The surface that the binder covers on this target, an archaeal SCP2 domain-containing protein, is formed by two helical stretches and the short strand and loops between them. It combines exposed leucine and methionine side chains with lysines and other polar groups. The binder is a nanobody of 119 residues. All structures and binding effects described here come from computation, and none is an experimental finding.

The target sequence is: MVKYLSTEWAEQAKKKILTELDKAKDLKNMNASLLNVVQNVPPDNKTVYFYFKFVDGNLEELITGSDESIKQKNAEFTITGDYTTFVKISDGTTSSAMALLKGRVKLAGNKMKALTITKPIDTFNACIKKIETEY

The starting nanobody sequence is: QVKLEESGGGLVQAGRSLRLSCAASEHLSNLLLMGWFRQAPGKERESVAVINLYSGSTSYADSVKGRFTISRDNAKKTLYLQMNSLKPEDTAVYYCAALDASSGFKTSWGQGTQVTVSS

Computed backbone of the complex, before any changes:
């Protein structure tokens, strides 16, 4: 098991994506970058960032950490919310769609692009949920 | 901002079925997500079902899985909730919700429709 949002967790996420997902079939040759802003992360209640970028369905970058330089990556989409909500999404207690619709997380980014990437993002999220994660 | 209007609520006996409708003021292709929520007296509003309008993916609360079905009709700009095998604990005001991509991803809510399930 690896700690949620740790460097080890990020490395496991990269590995699963590279070994389990096809760039065209599963990821639809997606070009997208997304920053998850996870607030109030234990024990220090700090903000932890989770950033990823795909170019033509290839994972170009996936990083986690508290460093503000991660925030400066100019992601096309930002999802912001509390740690407890992200844990519930990650462990399957709720869906990201339910959390978004209820207002537990906030999405920012281009509306037309969001419509086109929902399927490959759902596939990405389903893949990383398979990581044996400690919360 | 999209306007939502629920209909189809009412009083029904346990074990029976009811279908809720939610009419949207604009084409569903302009929305990212739609869903049904419910609120019983003295309780917090809870998720019932959500559909991603682009991918077609659905998600349900555990308490309604296998009994409720979310669906949509794009031509009629309408979201549906088919509620089968109703139980008294399904009694609540049911709300339609939509995440409008064009309004900065703000959630719009309907005014609700009452569903009362008698034993």
């Amino acid at each position: 098991m690896v700690k949620y949002l740790s460097t080890e967790w990020a490395e496991q996420a990269k590995k699963k994506i590279l070994t389990e997902l096809d760039k065209a079939k599963d990821l639809k040759n997606m070009n997208a970058s997304l920053l998850n802003v996870v607030q109030n992360v234990p024990p220090d209640n700090k903000t932890v960032y989770f950033y990823f970028k795909f170019v033509d369905g290839n994972l170009e970058e996936l990083i986690t950490g508290s460093d503000e330089s991660i925030k400066q990556k100019n992601a096309e989409f930002t999802i912001t919310g509390d740690y407890t909500t992200f844990v519930k999404i990650s462990d399957g207690t709720t869906s990201s769609a339910m959390a978004l619709l209820k207002g537990r997380v906030k999405l920012a980014g281009n509306k037309m692009k969001a419509l086109t990437i929902t399927k490959p993002i759902d596939t990405f999220n389903a893949c990383i949920k398979k990581i044996e994660t400690e919360y | 901002q999209v306007k939502l209007e629920e209909s189809g609520g009412g009083l029904v006996q346990a074990g029976r079925s009811l279908r809720l409708s939610c009419a949207a003021s604009e084409h569903l292709s302009n929305l990212l997500l739609m869903g049904w929520f419910r609120q019983a007296p003295g309780k917090e509003r809870e998720s019932v079902a959500v559909i991603n309008l682009y991918s077609g993916s659905t998600s349900y609360a555990d308490s309604v899985k296998g009994r409720f079905t979310i669906s949509r009709d794009n031509a009629k700009k309408t979201l549906y909730l088919q509620m089968n095998s109703l139980k008294p604990e399904d009694t609540a005001v049911y709300y339609c919700a939509a995440l409008d991509a064009s309004s900065g991803f703000k959630t719009s809510w309907g005014q609700g429709t009452q569903v009362t399930v008698s034993s």

Residues are numbered sequentially along each chain, without an antibody numbering scheme. At the start, the target's Leu101 lies among the binder's Leu33, Phe37, Val50, Ala97 and Thr107. Binder Leu32 in CDR1 and Tyr54 in CDR2 rest against target Leu115, while Phe105 in CDR3 covers the target's strand, Leu107 to Gly109, along with Lys111 and Ala114. Every swap is made in the binder, and each variant is built on and compared with the best design so far.

The first variant changes Gly35 to Glu in CDR1 and Ala101 to Trp in CDR3, and ranks far worse. Gly35 lies at the edge of target Leu101, and binder Ala101 meets target Lys111. The variant cannot be placed reliably on the target, so its contacts are unknown. A charge beside a leucine, or an indole in place of a methyl group, could each be disruptive.

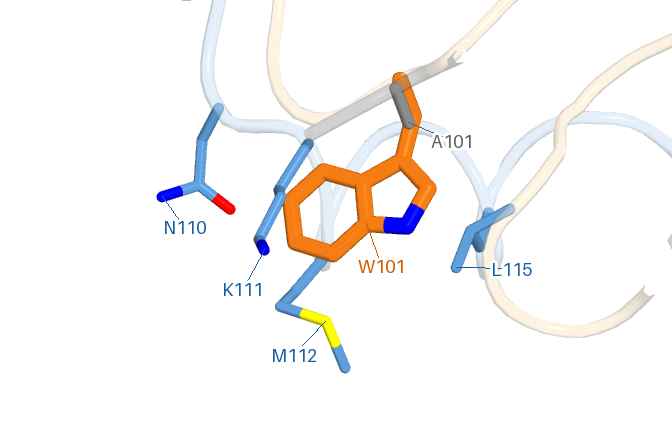
Ala101 to Trp, laid onto the earlier design's pose near target Lys111 and Leu115, with the old side chain gray, the new one orange and target residues blue. These views use one predicted model apiece and draw its polar contacts as dashes; the discussion ignores those that don't recur across predictions.

With Gly35 to Ser and Tyr54 to Thr, the modelled interaction gets much weaker. Ser35 only grazes target Leu101, while Thr54 keeps target Leu115 and trades Thr116 for a hydrogen bond to Thr118. Elsewhere, despite some new contacts, binder Arg45 loses its backbone hydrogen bond to target Lys102, and binder Leu33 and Ala97 lose contact with target Leu100 and Leu101, respectively. A side chain at position 35 may disturb this region, although neither swap is tested alone.

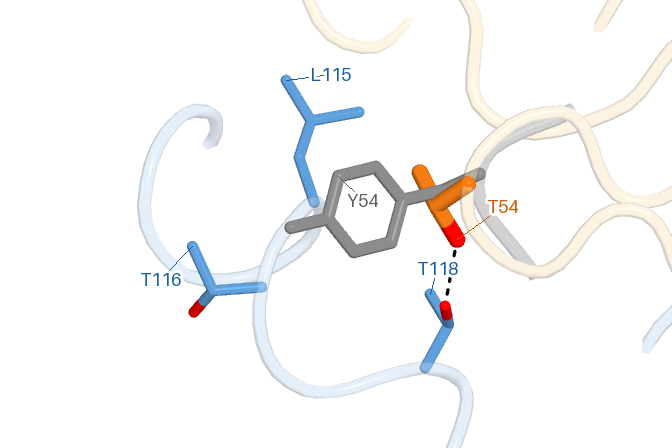
Tyr54 to Thr beside target Leu115, Thr116 and Thr118.

Changing Leu32 to Tyr and Tyr54 to Arg is predicted to impair binding. Both new residues still reach target Leu115, but position 54 gives up Thr116. Arginine gains no charged partner, and tyrosine may fit against the target's leucine less well than the residue it replaces.

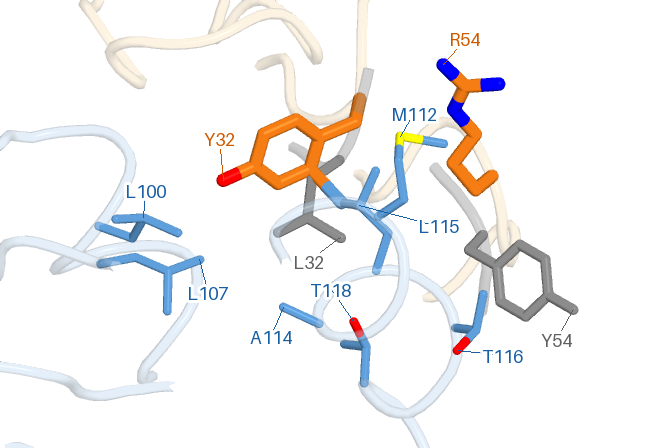
Leu32 to Tyr and Tyr54 to Arg around target Leu115, Thr116 and Thr118.

Ser59 to Gly in CDR2, combined with Ala101 to Ser, leaves the ranking essentially unchanged. Ser101 meets target Lys111 as alanine does, and Gly59 stays marginally in touch with target Met98 but not Ser95. Binder Val50 loses target Leu101 without evident cost. These small side chains appear interchangeable here, and the starting design is retained.

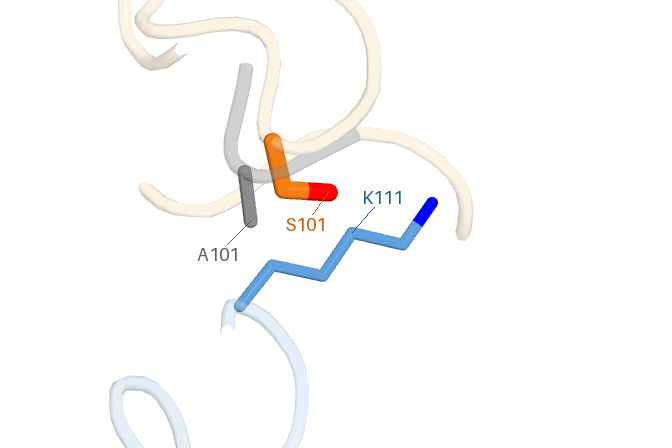
Ala101 to Ser next to target Lys111.

Predicted affinity decreases when the binder's Ala97, at the base of CDR3, is changed to Val. Both residues contact target Leu101, so the contacts alone do not explain the loss. The two extra methyl groups may crowd a space that is already well filled.

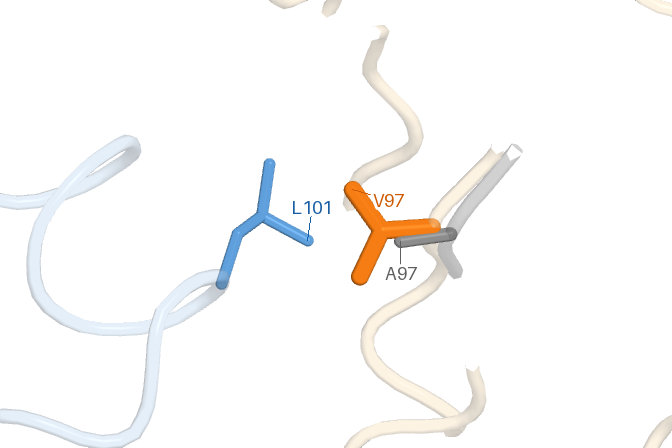
Binder Ala97 to Val against target Leu101.

A variant carrying Leu33 to Arg and Ser55 to Phe ranks much worse. Leu33 sits against the target's Ala97, Leu100 and Leu101, while Ser55 in CDR2 brushes target Thr118 and Lys119. No dependable complex emerges for the variant. Driving a positive charge into the hydrophobic patch is a plausible cause, though the bulky phenylalanine may contribute.

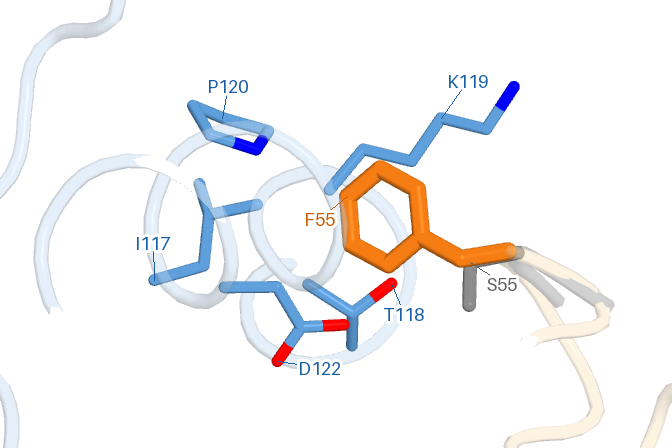
Ser55 to Phe, laid onto the earlier design's pose near target Thr118, Lys119 and Asp122.

Tyr54 to Ser together with Phe105 to Tyr makes no appreciable difference to the modelled interaction, and neither is kept. Ser54 exchanges the ring's contacts for a hydrogen bond to the backbone of target Leu115. Tyr105 still covers the target's strand and bonds to the backbone of Gly109, but leaves Lys111 and Ala114. The new bonds may offset the lost packing, or one swap may mask the other.

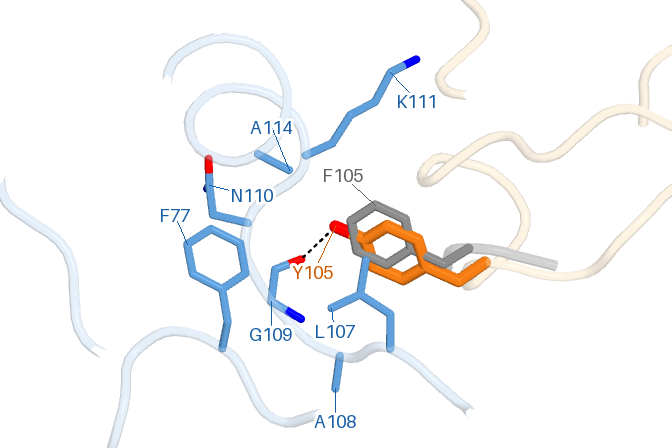
Phe105 to Tyr over target Leu107, Ala108 and Gly109.

On its own, Tyr54 to Asn is predicted to improve binding. Asn54 stays against target Leu115 and releases Thr116, and the neighbouring binder Ser55 gains a hydrogen bond to target Asp122. The smaller side chain probably lets CDR2 settle closer to this polar part of the helix. This variant becomes the best design so far, with Asn54 carried forward.

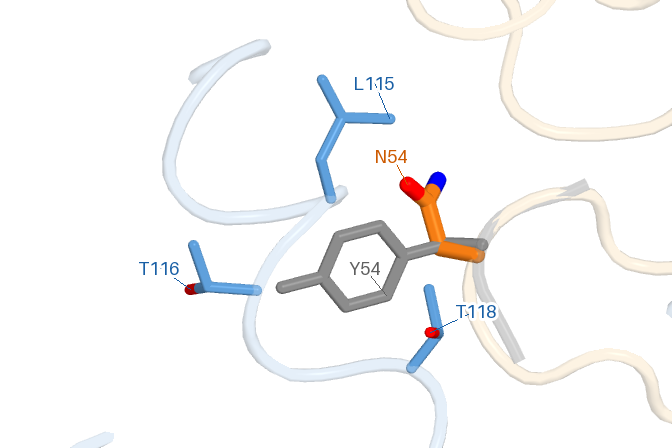
Tyr54 to Asn beside target Leu115, Thr116 and Thr118.

The modelled interface deteriorates with Leu33 to Val and Ser57 to Tyr. Val33 keeps the target's Ala97 and exchanges Leu100 for Leu101, with binder Leu99 taking over Leu100. In CDR2, Ser57 forms a hydrogen bond to target Asp122, whereas Tyr57 merely skims target Ser95. The missing bond is a likely cost, although the shorter valine may also matter.

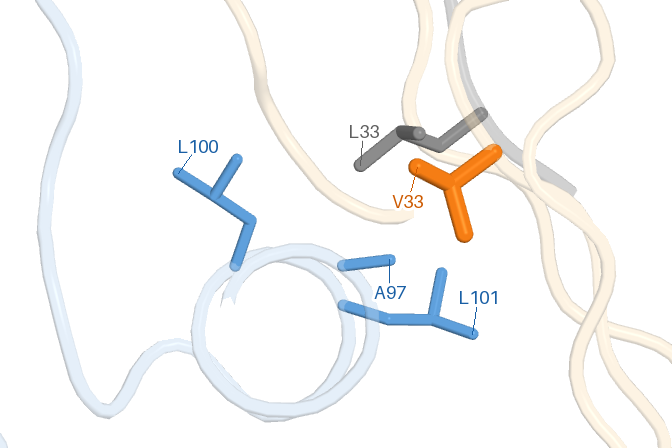
Leu33 to Val among target Ala97, Leu100 and Leu101.

Pairing Leu32 to Val with Phe105 to Tyr causes a large decrease in predicted affinity. Val32 keeps target Leu115 but no longer reaches Thr118, and binder Asn54 loses Leu115. Tyr105 shifts from target Ala108, Gly109 and Ala114 towards Lys111, bonding to its backbone. Since Tyr105 also appears in a neutral variant, the shortened residue 32 is suspect, but the different backgrounds leave this uncertain.

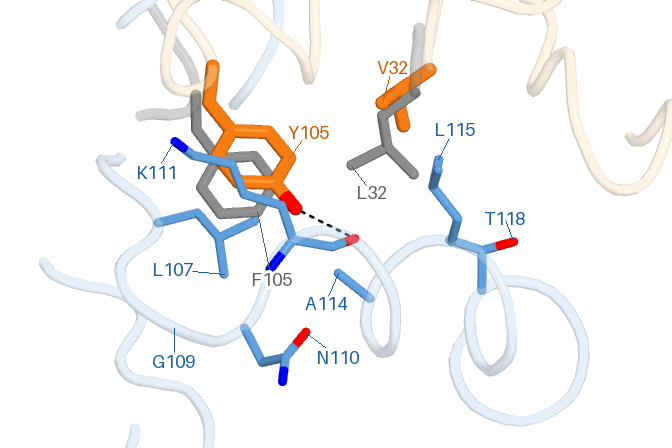
Phe105 to Tyr and Leu32 to Val near target Leu107, Lys111, Leu115 and Thr118.

Ser103 to Pro and Phe105 to Trp, both in CDR3, make the modelled interaction far weaker. Position 103 has no lasting contact with the target in either form. Trp105 gains target Lys111 and a hydrogen bond to the Gly109 backbone, but no longer lies flat against Ala108 and Gly109. The larger ring may fit the strand poorly, or proline may constrain the loop unfavourably.

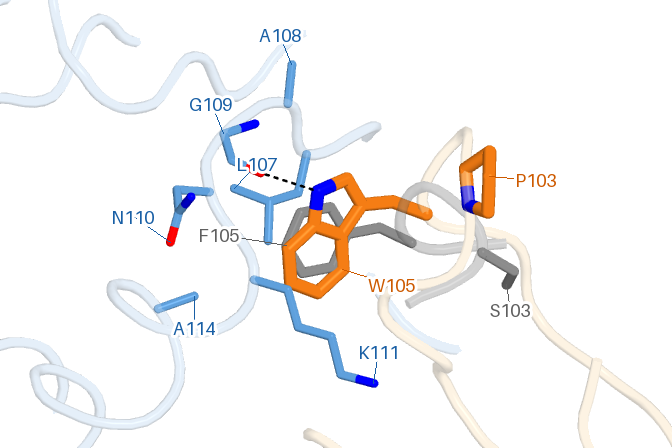
Phe105 to Trp and Ser103 to Pro, shown with target Leu107 to Lys111 and Ala114.

Predicted affinity increases with Leu31 to Phe and Leu33 to Tyr in CDR1. Phe31, like leucine, makes only slight contact with target Leu115. Tyr33 lies against the target's Ala97 and Leu101 and extends to Asp122, forming a hydrogen bond. Binder Leu99 takes up target Leu100, and binder Thr107 bonds to that residue's backbone, while Ser55 loses its bond and Asn54 and binder Ala97 lose some packing. Tyrosine seems suited to bridging the hydrophobic patch and the acid, though its effect is not isolated. Both swaps enter the best design so far.

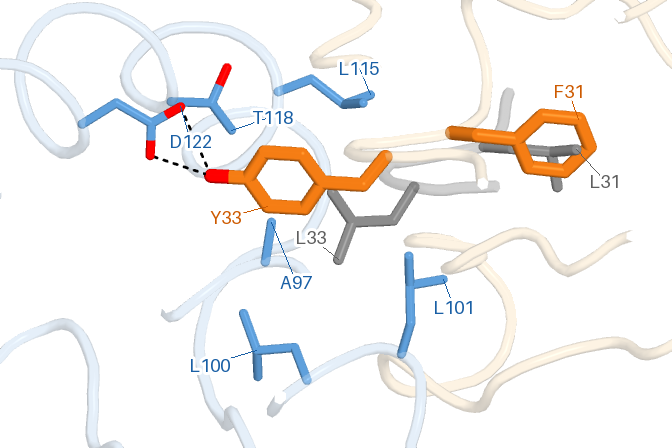
Leu33 to Tyr and Leu31 to Phe with target Ala97, Leu101, Leu115 and Asp122.

Changing Leu32 to Tyr and Phe105 to Trp gives a far worse ranking. Tyr32 keeps target Leu115 and Thr118 and adds a hydrogen bond to the Lys111 backbone, but Trp105 loses target Ala108 and Gly109. Binder Tyr33 also packs less against target Asp122, and binder Thr107 loses its bond to target Leu100. Two larger rings may displace their neighbours at a cost that the new bond cannot repay.

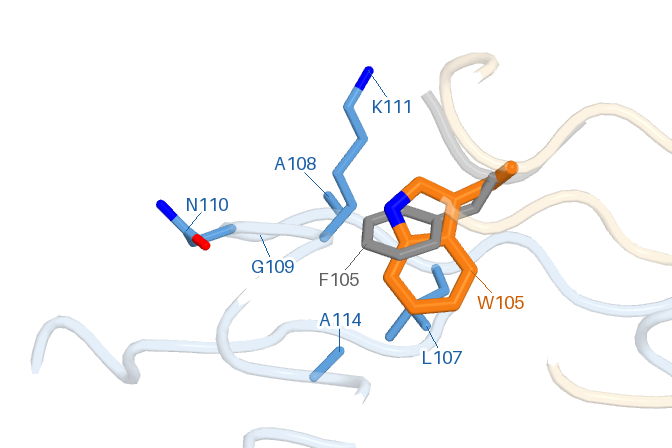
Phe105 to Trp near target Leu107, Ala108, Gly109 and Lys111.

When Tyr33 goes back to Leu and Asn54 back to Tyr, the modelled interface deteriorates sharply. Leu33 covers the target's Ala97, Leu100 and Leu101, and Tyr54 regains Leu115 and Thr116. However, both position 33 and binder Asn52 lose hydrogen bonds to target Asp122, and binder Leu32 loses target Thr118. The restored packing apparently cannot replace these interactions, even with Phe31 present.

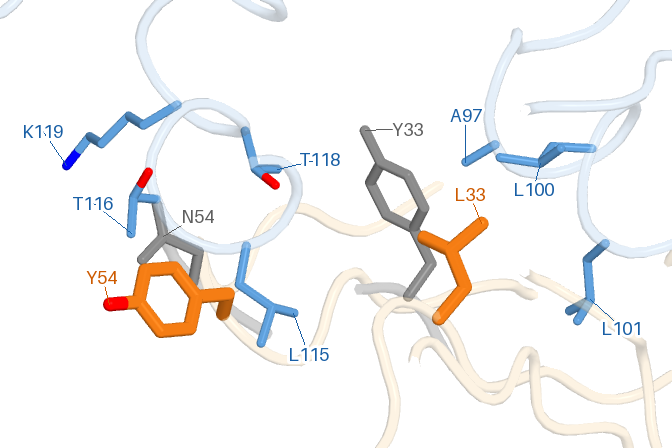
Tyr33 to Leu and Asn54 to Tyr with target Ala97, Leu100, Leu101, Leu115 and Thr116.

Tyr33 to Leu with Leu99 to Ile in CDR3 is predicted to impair binding severely. Ile99 reaches target Leu101 as well as Leu100, and binder Ser55 recovers its bond to target Asp122. Yet the tyrosine's bond to Asp122 disappears, as do binder Thr107's bond to target Leu100 and Phe105's contact with target Gly109. Removal of Tyr33 is common to this variant and the previous one, which supports its importance without proving it.

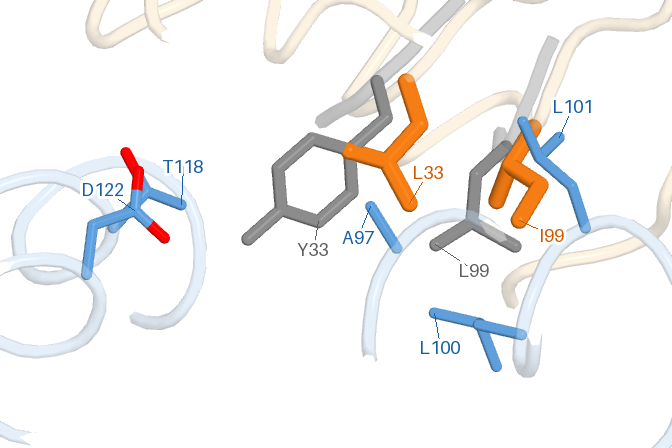
Tyr33 to Leu and Leu99 to Ile near target Leu100, Leu101 and Asp122.

The combination of Leu32 to Gln and Ser102 to Gly ranks far worse. Leu32 rests on target Leu115 and Thr118, whereas binder Ser102 is only loosely near target Lys111. The variant's position on the target is too uncertain to interpret. A polar amide may be a poor partner for Leu115, and glycine could also loosen CDR3.

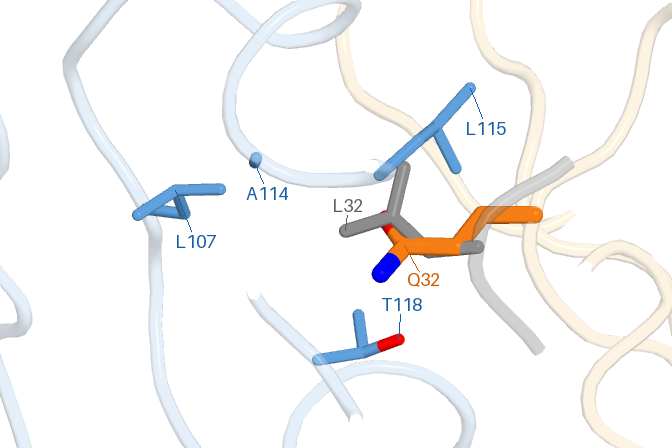
Leu32 to Gln beside target Leu115 and Thr118.

With Ser59 to Thr and Asp100 to Ser, the modelled interaction gets stronger, and both swaps are kept. Thr59 settles against target Met98, which serine only grazes, presumably through its added methyl group. Binder position 100, in CDR3, has no persistent target contact before or after, so any effect of removing its charge is probably indirect. Binder Ala101 loses target Leu115. The gain cannot be assigned to either swap alone.

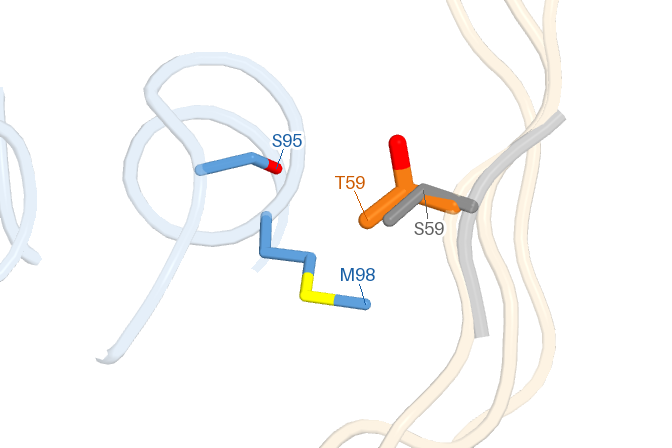
Ser59 to Thr next to target Ser95 and Met98.

This variant is the best design overall. It carries Phe31, Tyr33, Asn54, Thr59 and Ser100, ranks far better than the start, and has a confidently predicted interface.

Its sequence is: QVKLEESGGGLVQAGRSLRLSCAASEHLSNFLYMGWFRQAPGKERESVAVINLNSGSTTYADSVKGRFTISRDNAKKTLYLQMNSLKPEDTAVYYCAALSASSGFKTSWGQGTQVTVSS

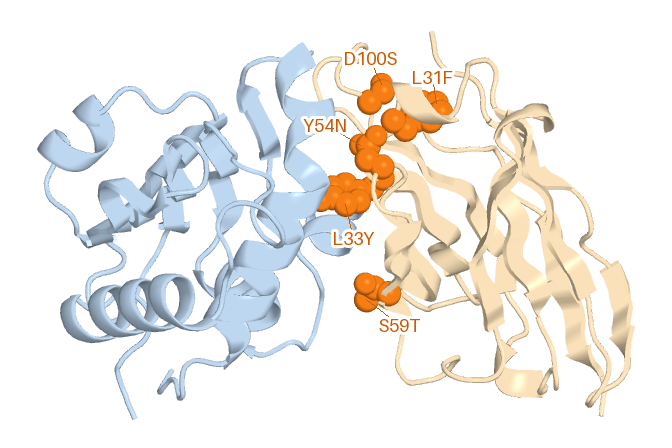
The whole final complex, with the target pale blue, the binder pale orange and side chains that differ from the start as orange spheres.

The predictions favor a binder that encloses the target's Met98, Leu100 and Leu101 with largely hydrophobic groups, supplied by Tyr33, Phe37, Val50, Thr59 and Leu99. Binder Thr107 and Arg45 secure this region with hydrogen bonds involving main-chain atoms. Target Asp122 calls for hydrogen-bond donors, here Tyr33 and Asn52, and the compact, polar Asn54 is preferred to tyrosine nearby. Leucine at binder position 32 suits target Leu115 and Thr118, and phenylalanine at 105 suits the target's strand.

The predictions argue against enlarging binder Ala97. More tentatively, because the swaps come in pairs, they also argue against adding a side chain at Gly35, replacing Leu32, placing a positive charge or a shorter side chain at 33, or putting tryptophan at 105. An extra hydrogen bond is favored where it preserves the surrounding packing, but is seldom enough to compensate for disturbing it.